# Side-chain edits in a minibinder against a MarR family regulator

The target was a MarR family transcriptional regulator from Hyphomicrobiales.

Target sequence: MRRDLLQSLTLTLLQAGRVWRRAADEVVTAYGLTEATALPLLLIGRLGGDLRQTALAEALGVEGPSLVRLLDQLCEAGLVTRREDPTDRRAKVLHLTPEGLARAAAIEARFDALREVVFGALDDDDLRAALRVLRVLQADGSKVDKSKDSTVHKGSTVQKGSTVLANTRDEAAPAPRVNGGGRS

Starting binder sequence: PKKLTEEEKEALRKKGYEEMKEFGVLENPHTALYYFRNMVRQYAGDPSPDLDEFAEEYIKSLQ

Here is the predicted structure of the unmutated complex.
């Protein structure tokens, strides 16, 4: 019973992640974006103010050159502006244009509507319980990695724990979140 | 945190209303608040609770 429940939980988590990513991609594509370009746009809006490009790269968990390419696309689409930080000429400050603000607001509203359609019938207690479960993985990815240090006798076990853990290592890559995962 | 003068607040209200109307975001209070709050934050440079309260009060006044 408990073993079957844990197996079902982990298999369902993988499937649910793929389903949500597909739905999120449909939302952002309707606004002319990919998952890769939508997440930077939305984070500039959520973080607000004079957002430094380096701070955005850290929040996304991406390398600077990869972020530059995404920002170039957003600037060319007229959604983002970059300018020199008045306090540090080597730094770039990011703002949303009026069109960028409107599009980010519309995308956020569409995600809110999608969440209500999918999850709106659930009690808050169920939602909080689900969050507790998911946060176990987020709060301590090292517990998942430590399972690789347990002794596994070669050739005597059909199960290959490293294959299962390799499938979950994508969770340790902070850049591809559901809303920003344009890597389908 | 930057404190906005009353002249700055009035200019932001006017600019924000015109832009929100142009882009069709006035009808949904959540969307309007997202737009205006972030416009105010970008104007001021640093988010603050006082700036967010200003934005929330203005959007509420439009309802």
């Amino acid at each position: 019973m408990r073993r079957d429940l844990l197996q079902s939980l982990t298999l369902t988590l993988l499937q649910a992640g793929r389903v949500w990513r597909r739905a999120a991609d449909e939302v952002v594509t309707a606004y002319g974006l990919t998952e890769a370009t939508a997440l930077p746009l939305l984070l500039i809006g959520r973080l607000g103010g004079d957002l430094r490009q380096t701070a955005l790269a850290e929040a996304l968990g991406v390398e600077g050159p990869s972020l530059v390419r995404l920002l170039d696309q957003l600037c060319e689409a007229g959604l983002v502006t970059r300018r020199e930080d008045p306090t540090d000429r080597r730094a770039k400050v990011l703002h949303l244009t009026p069109e960028g603000l409107a599009r980010a607001a519309a995308i956020e509203a569409r995600f809110d509507a999608l969440r209500e359609v999918v999850f709106g019938a659930l009690d808050d207690d169920d939602l909080r319980a689900a969050l507790r479960v998911l946060r176990v993985l987020q709060a301590d990815g090292s517990k998942v990695d430590k399972s690789k240090d347990s002794t596994v006798h070669k050739g005597s076990t059909v199960q290959k724990g490293s294959t299962v853990l390799a499938n979950t290592r994508d969770e340790a890559a902070p850049a591809p979140r559901v809303n920003g995962g344009g890597r389908s | 945190p930057k404190k906005l003068t009353e002249e700055e607040k009035e200019a932001l209200r006017k600019k924000g209303y015109e832009e929100m109307k142009e882009f069709g975001v006035l009808e949904n209070p959540h969307t309007a608040l997202y737009y205006f709050r972030n416009m105010v934050r970008q104007y001021a440079g640093d988010p603050s609770p006082d700036l967010d309260e200003f934005a929330e009060e203005y959007i509420k006044s439009l309802q």

All structures and binding changes described here were predicted by computation, not observed in experiments.

## Trial 1: threonine 31 to valine

The binder's Thr31, in helix 2, rested against target Ala105. With valine there, the binder was predicted to grip the target far worse than its parent, the best design so far.

The variant had no reliable bound pose, and the edit was dropped. Valine is about the size of threonine, with a methyl in place of the hydroxyl, and the contacts did not explain so large a loss.

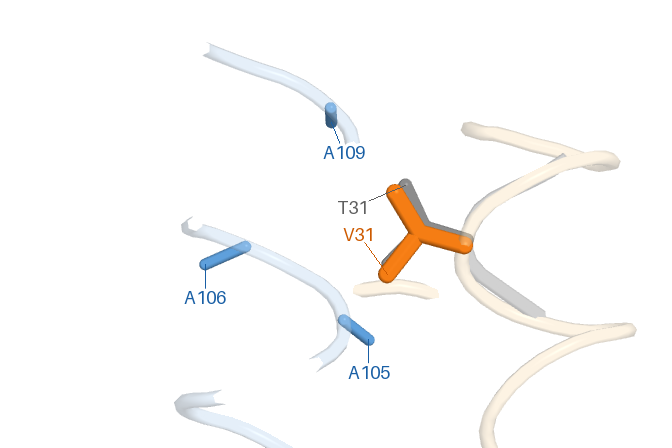
Threonine 31 to valine, overlaid on the parent's pose, with the old side chain gray, the new one orange, and target Ala105, Ala106 and Ala109 blue. Dashes in these pictures mark polar contacts in a single prediction; some don't hold up in repeat predictions, and the text doesn't count them.

## Trial 2: phenylalanine 23 to asparagine

Phe23, in the binder's helix 1, lay across target Pro98, Glu99 and Ala102. On this prediction, asparagine would make binding far weaker.

The binder took a different pose, with Asn23 against target Leu101. A small polar amide probably could not replace the ring's broad nonpolar surface, and Phe23 stayed.

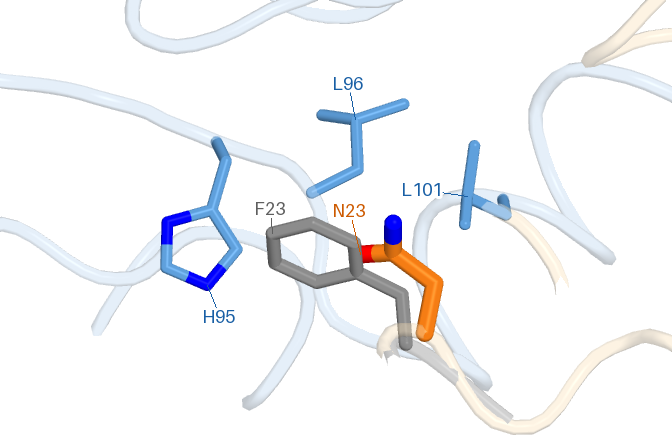
Phenylalanine 23 to asparagine, with target His95, Leu96 and Leu101.

## Trial 3: glycine 45 to asparagine

The binder's loop residue Gly45 made a backbone-to-backbone hydrogen bond with target Asp50. Compared with the parent, the binder carrying asparagine showed a loss of predicted affinity.

The bond was gone, and Asn45 only brushed target Gly49, Asp50, Arg83 and His95. Glycine's flexibility may have helped the two backbones meet. The parent was kept.

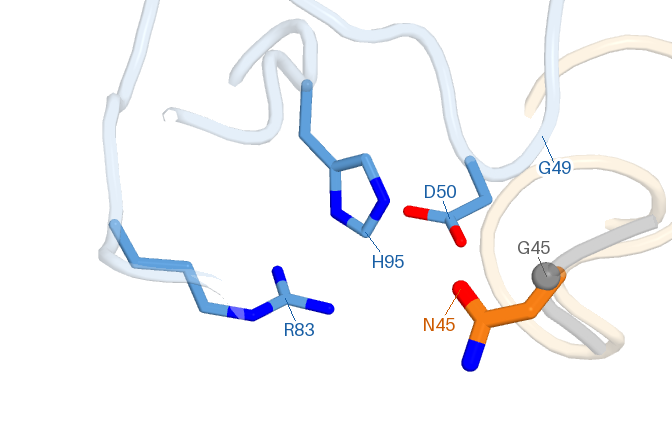
Glycine 45 to asparagine, with target Gly49, Asp50, Arg83 and His95.

## Trial 4: threonine 31 to alanine and aspartate 46 to glycine

Binder Thr31 touched target Ala105, while binder Asp46, in a loop, had no steady partner on the target. Given both edits, the binder was predicted to bind more readily, and it became the parent.

Ala31 still met target Ala105, and Gly46 grazed target Gly49 and Asp50. Binder Gly45 lost its hydrogen bond to target Asp50, and binder Pro47 left target Gly49. A smaller side chain may have seated helix 2 better, or glycine may have relaxed the loop, but neither edit was tested alone.

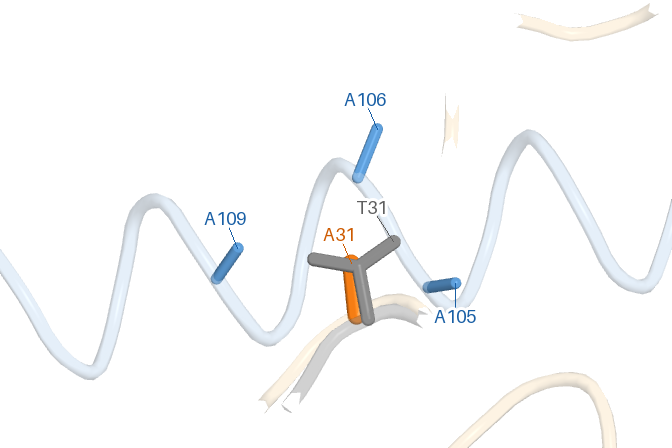
Threonine 31 to alanine, with target Ala105, Ala106 and Ala109.

## Trial 5: asparagine 38 to glutamine and methionine 39 to isoleucine

In the binder's helix 2, Asn38 sat against target Gly45 and hydrogen-bonded to its backbone, while Met39 contacted target Leu101. With these edits, the modelled grip was far worse.

No dependable pose emerged, and both edits were discarded. Glutamine's extra carbon could have misplaced the amide, or branched isoleucine could have lacked methionine's reach. The two effects could not be separated.

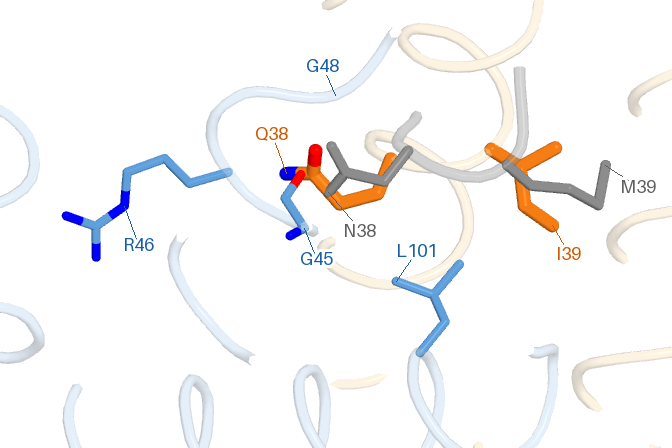
Asparagine 38 to glutamine and methionine 39 to isoleucine, with target Gly45, Arg46, Gly48 and Leu101.

## Trial 6: asparagine 28 to phenylalanine and tyrosine 34 to asparagine

The binder's loop residue Asn28 skimmed target Ala109. Its Tyr34, in helix 2, lay against target Gly45, Ala104, Ala105 and Glu108 and hydrogen-bonded to the backbone of target Leu42. The prediction was that these edits would make binding far weaker.

The variant could not be placed with confidence and was set aside. Removing a large ring with so many neighbours was a plausible cause, although Phe28 may also have contributed.

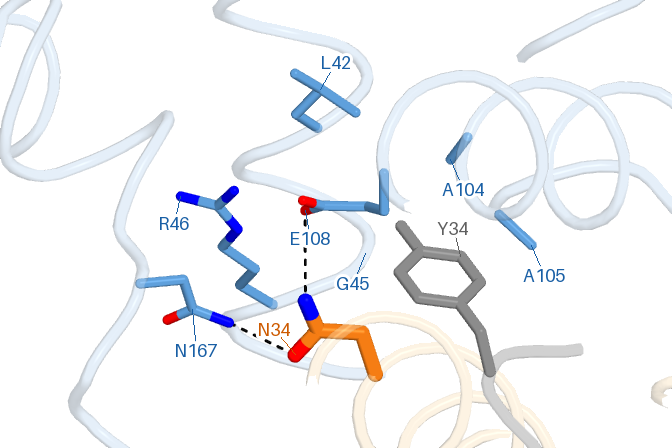
Tyrosine 34 to asparagine, with target Leu42, Gly45, Ala104, Ala105 and Glu108.

## Trial 7: glutamine 42 to serine

Gln42, in the binder's helix 2, leaned on target His95 and Leu96 and hydrogen-bonded to the latter's backbone. Relative to the parent, the serine variant showed a large loss of computed affinity.

Its pose was uncertain. Serine can form hydrogen bonds but was probably too short to reach this target strand, and Gln42 remained.

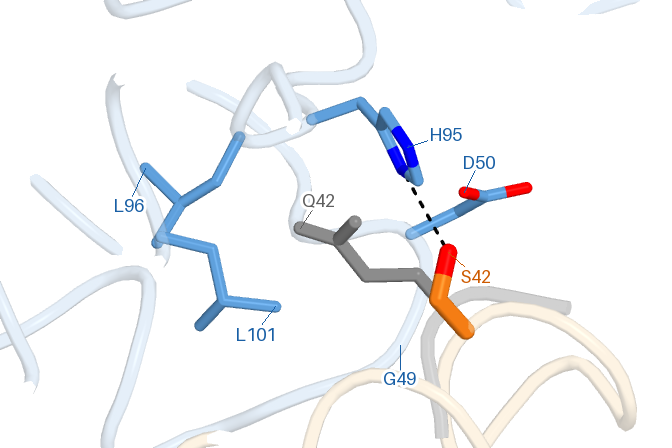
Glutamine 42 to serine, with target His95, Leu96 and Leu101.

## Trial 8: glutamate 19 to glutamine

Glu19, in the binder's helix 1, rested on target Pro98. Carrying glutamine, the binder was expected to bind much less readily.

No trustworthy pose was found, and the edit was dropped. Glutamine keeps glutamate's shape, so the negative charge may have mattered, although a contact with proline did not explain why.

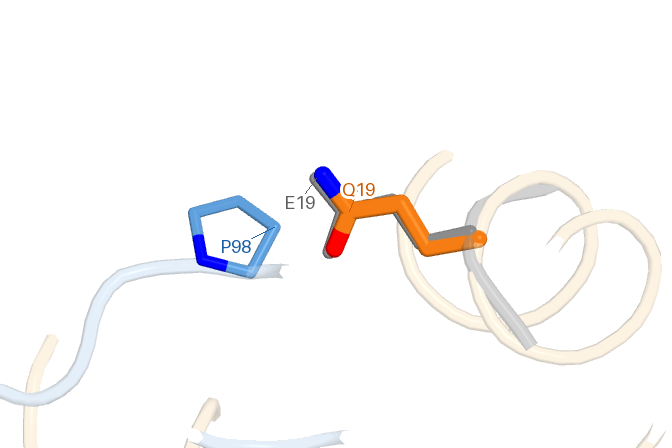
Glutamate 19 to glutamine, overlaid on the parent's pose, with target Pro98.

## Trial 9: tyrosine 35 to phenylalanine and glycine 45 to proline

Binder Tyr35, in helix 2, covered target Pro98, Leu101 and Ala102, while binder Gly45 lightly touched target Gly49 and Asp50. With both edits, the binder was predicted to hold the target far less well.

Phe35 kept the ring's contacts and Pro45 pressed against target Gly49 and Asp50. However, binder Asn38 and Met39 lost their packing against target Gly45 and Leu101, and binder Arg41 lost its hydrogen bond to the backbone of target Arg46. Rigid proline may have displaced the end of helix 2, though the missing hydroxyl could also have counted. Neither edit was kept.

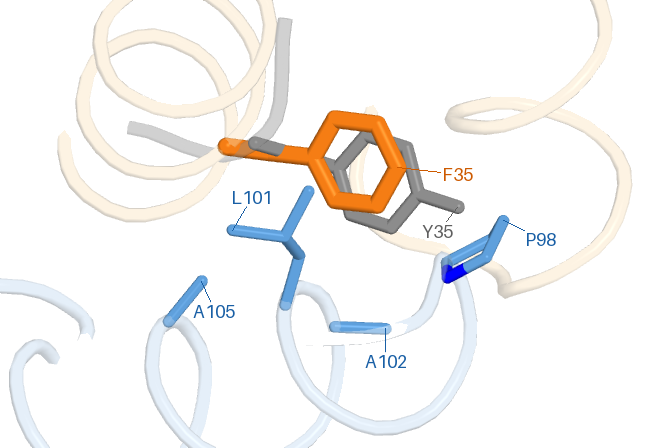
Tyrosine 35 to phenylalanine, with target Pro98, Leu101, Ala102 and Ala105.

## Trial 10: histidine 30 to asparagine

His30, early in the binder's helix 2, made only glancing contact with target Asp112. By this prediction, asparagine would weaken binding greatly.

The variant had no well-defined pose, and the parent stood. So faint a contact hardly explained the loss, but asparagine is a poor helix former and may have unsettled this turn.

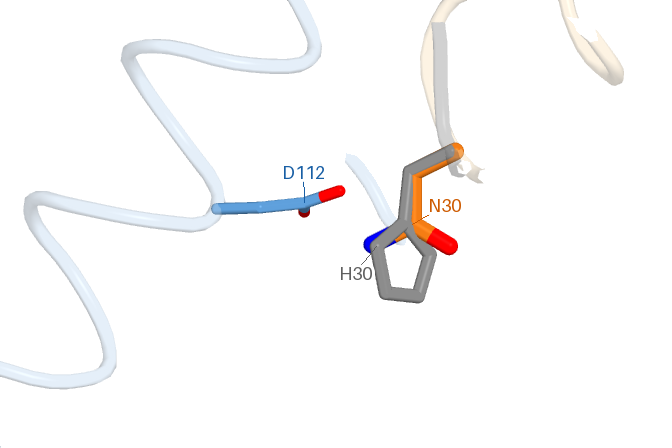
Histidine 30 to asparagine, overlaid on the parent's pose, with target Asp112.

## Trial 11: histidine 30 to valine

The same binder histidine, just within reach of target Asp112, was next replaced by valine. Against the parent, this variant showed a gain in predicted affinity and was carried forward.

Val30 settled against target Ala109 and Asp112. A compact nonpolar side chain apparently fitted this stretch of target helix better than histidine or asparagine. Valine is not a strong helix former either, so packing was the likelier source of the gain.

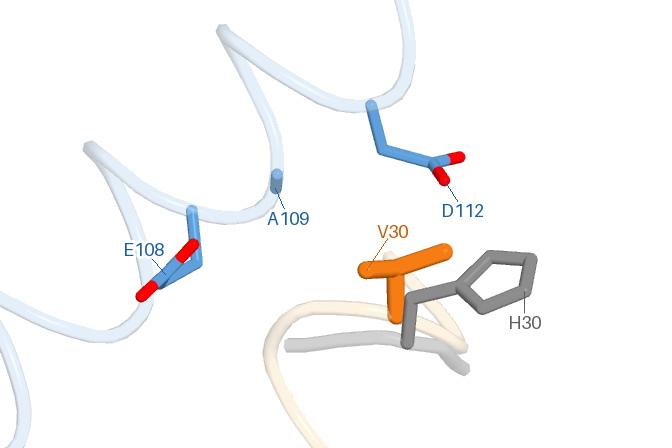
Histidine 30 to valine, with target Glu108, Ala109 and Asp112.

## Trial 12: tyrosine 34 to leucine

In the new parent, binder Tyr34 lay against target Ala105 and Glu108. Bearing leucine, the binder was modelled as binding far less readily.

Leu34 touched the same residues, so the contacts alone did not account for the loss. A flat ring probably covered this surface better than a shorter, branched side chain. Tyr34 was retained.

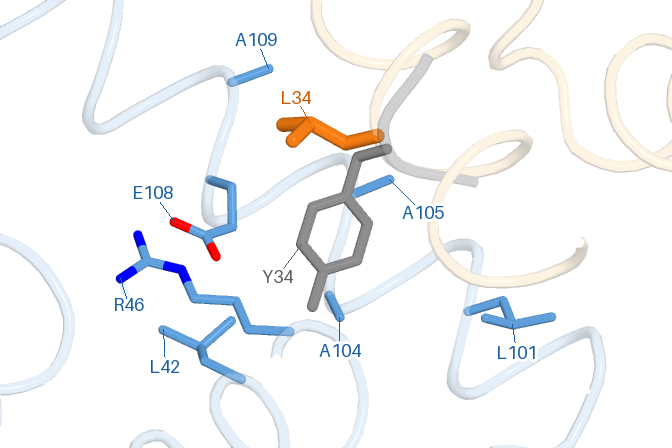
Tyrosine 34 to leucine, with target Ala104, Ala105, Glu108 and Ala109.

## Trial 13: asparagine 28 to aspartate

Binder Asn28, in the loop before helix 2, grazed target Ala109. With aspartate, the binder was predicted to grip the target better, and it became the parent.

Asp28 itself still only grazed that alanine. Elsewhere, binder Tyr34 gained packing and a hydrogen bond with target Asp112, and binder Pro47 met target Leu47, while binder Gln42 lost its packing against target Leu96. A negative charge often stabilizes the start of a helix, so aspartate may have acted indirectly, by adjusting how helix 2 sat.

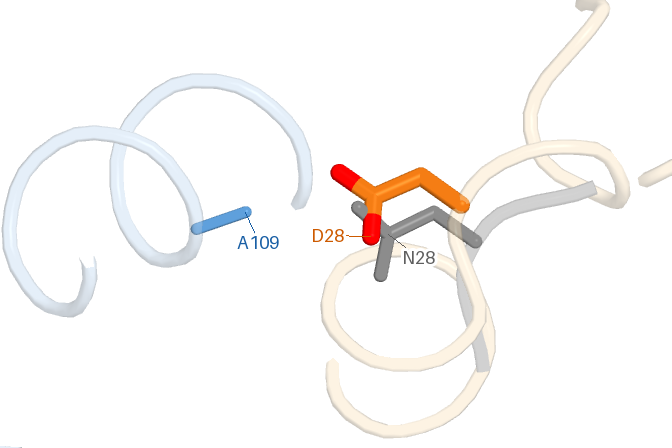
Asparagine 28 to aspartate, with target Ala109.

## Trial 14: tyrosine 35 to tryptophan

Binder Tyr35 occupied the patch formed by target Pro98, Leu101 and Ala102. As computed, tryptophan would make binding far weaker.

Trp35 kept target Leu101 and Ala102 but traded Pro98 for Ala105, and binder Glu19 also lost target Pro98. The larger ring seemed to push the binder away from that proline. The edit was not kept.

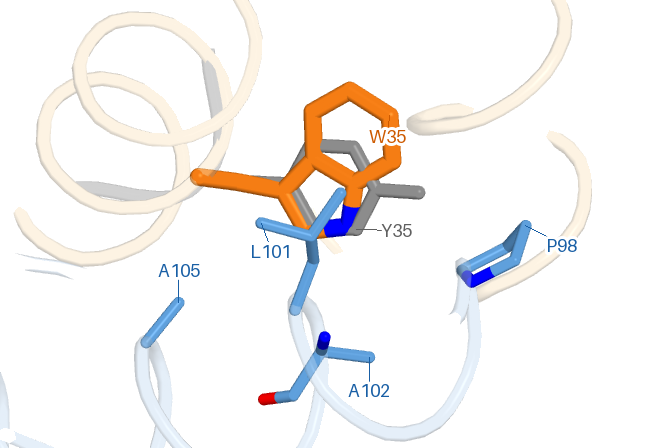
Tyrosine 35 to tryptophan, with target Pro98, Leu101, Ala102 and Ala105.

## Trial 15: glutamate 19 to isoleucine

In the parent, binder Glu19 still lay on target Pro98. By comparison, the binder carrying isoleucine showed a loss of predicted affinity.

Ile19 scarcely reached the proline. Binder Tyr35 gained a hydrogen bond to the backbone of target Pro98 and a contact with target Ala105, which binder Ala31 no longer touched. Both replacements at position 19 removed the charge, suggesting that it helped, though the contacts did not explain why glutamine cost more. Glu19 stayed.

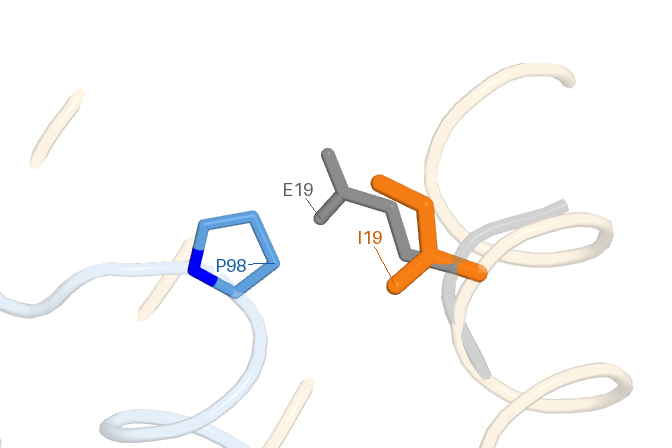
Glutamate 19 to isoleucine, with target Pro98.

## Trial 16: arginine 37 to isoleucine

Arg37, in the binder's helix 2, had no lasting contact with the target. Given isoleucine, the binder was expected to bind about as before.

Ile37 found no steady partner either, which probably explained why such different chemistry mattered so little. The parent was unchanged.

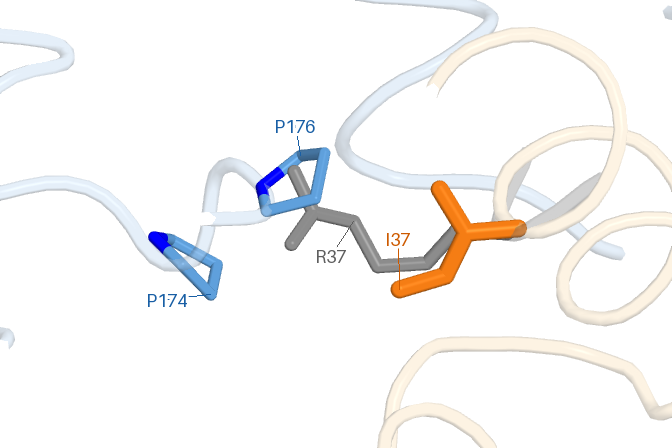
Arginine 37 to isoleucine, with target Pro174 and Pro176.

## Trial 17: tyrosine 34 to glutamate and asparagine 38 to isoleucine

Binder Tyr34 spanned target Ala105, Glu108, Ala109 and Asp112, hydrogen-bonding to the last, while binder Asn38 sat on target Gly45. With these edits, the predicted grip was far worse.

Glu34 kept only target Ala105 and Glu108, and Ile38 contacted target Gly45 and Leu101. Binder Arg41 gained a hydrogen bond to the backbone of target Gly45, and binder Gln42 regained its packing against target Leu96. Swapping a ring for a negative charge beside acidic target residues was probably costly, but isoleucine's share was unknown. Both edits were dropped.

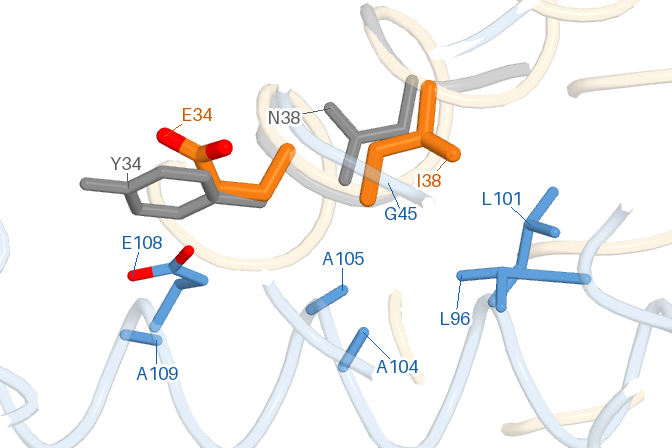
Tyrosine 34 to glutamate and asparagine 38 to isoleucine, with target Gly45, Leu101, Ala105 and Glu108.

## What the predictions favored

The best design came from trial 13 and was predicted to bind far better than the start. It carried asparagine 28 to aspartate, histidine 30 to valine, threonine 31 to alanine and aspartate 46 to glycine.

Final binder sequence: PKKLTEEEKEALRKKGYEEMKEFGVLEDPVAALYYFRNMVRQYAGGPSPDLDEFAEEYIKSLQ

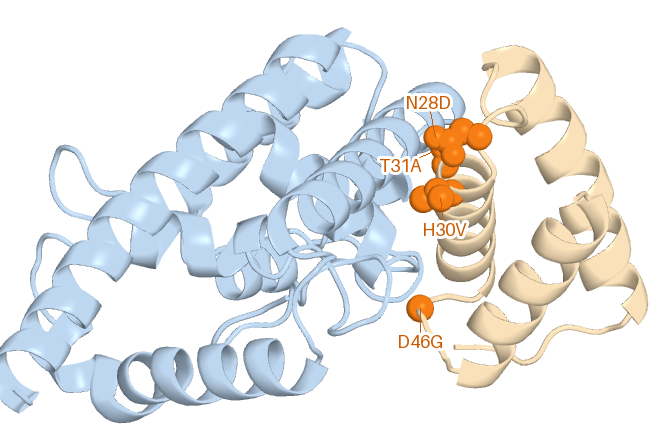
The whole final complex, with the target pale blue, the binder pale orange and the side chains that differ from the start as orange spheres.

The predictions favored a binder that covered the target helix from Pro98 to Asp112 with aromatic rings and small nonpolar groups. Binder Phe23 and Tyr35, supported by Glu19, Val25 and Met39, covered the patch around target Pro98, Leu101 and Ala102. Further along, binder Val30 and Ala31 met target alanines, and binder Tyr34 supplied both a broad ring and a hydrogen bond to target Asp112.

Beside that helix, the favored binder offered polar partners to the target's backbone: its Asn38 lay on target Gly45, its Arg41 bonded to target Arg46 and Gly49, and its long Gln42 reached target Leu96. Aspartate suited binder position 28, while position 37 appeared tolerant.

The single edits to avoid were asparagine at binder position 23, 30 or 45, valine at 31, leucine at 34, tryptophan at 35, serine at 42, and glutamine or isoleucine at 19. The paired edits that lowered predicted affinity counted against those combinations only.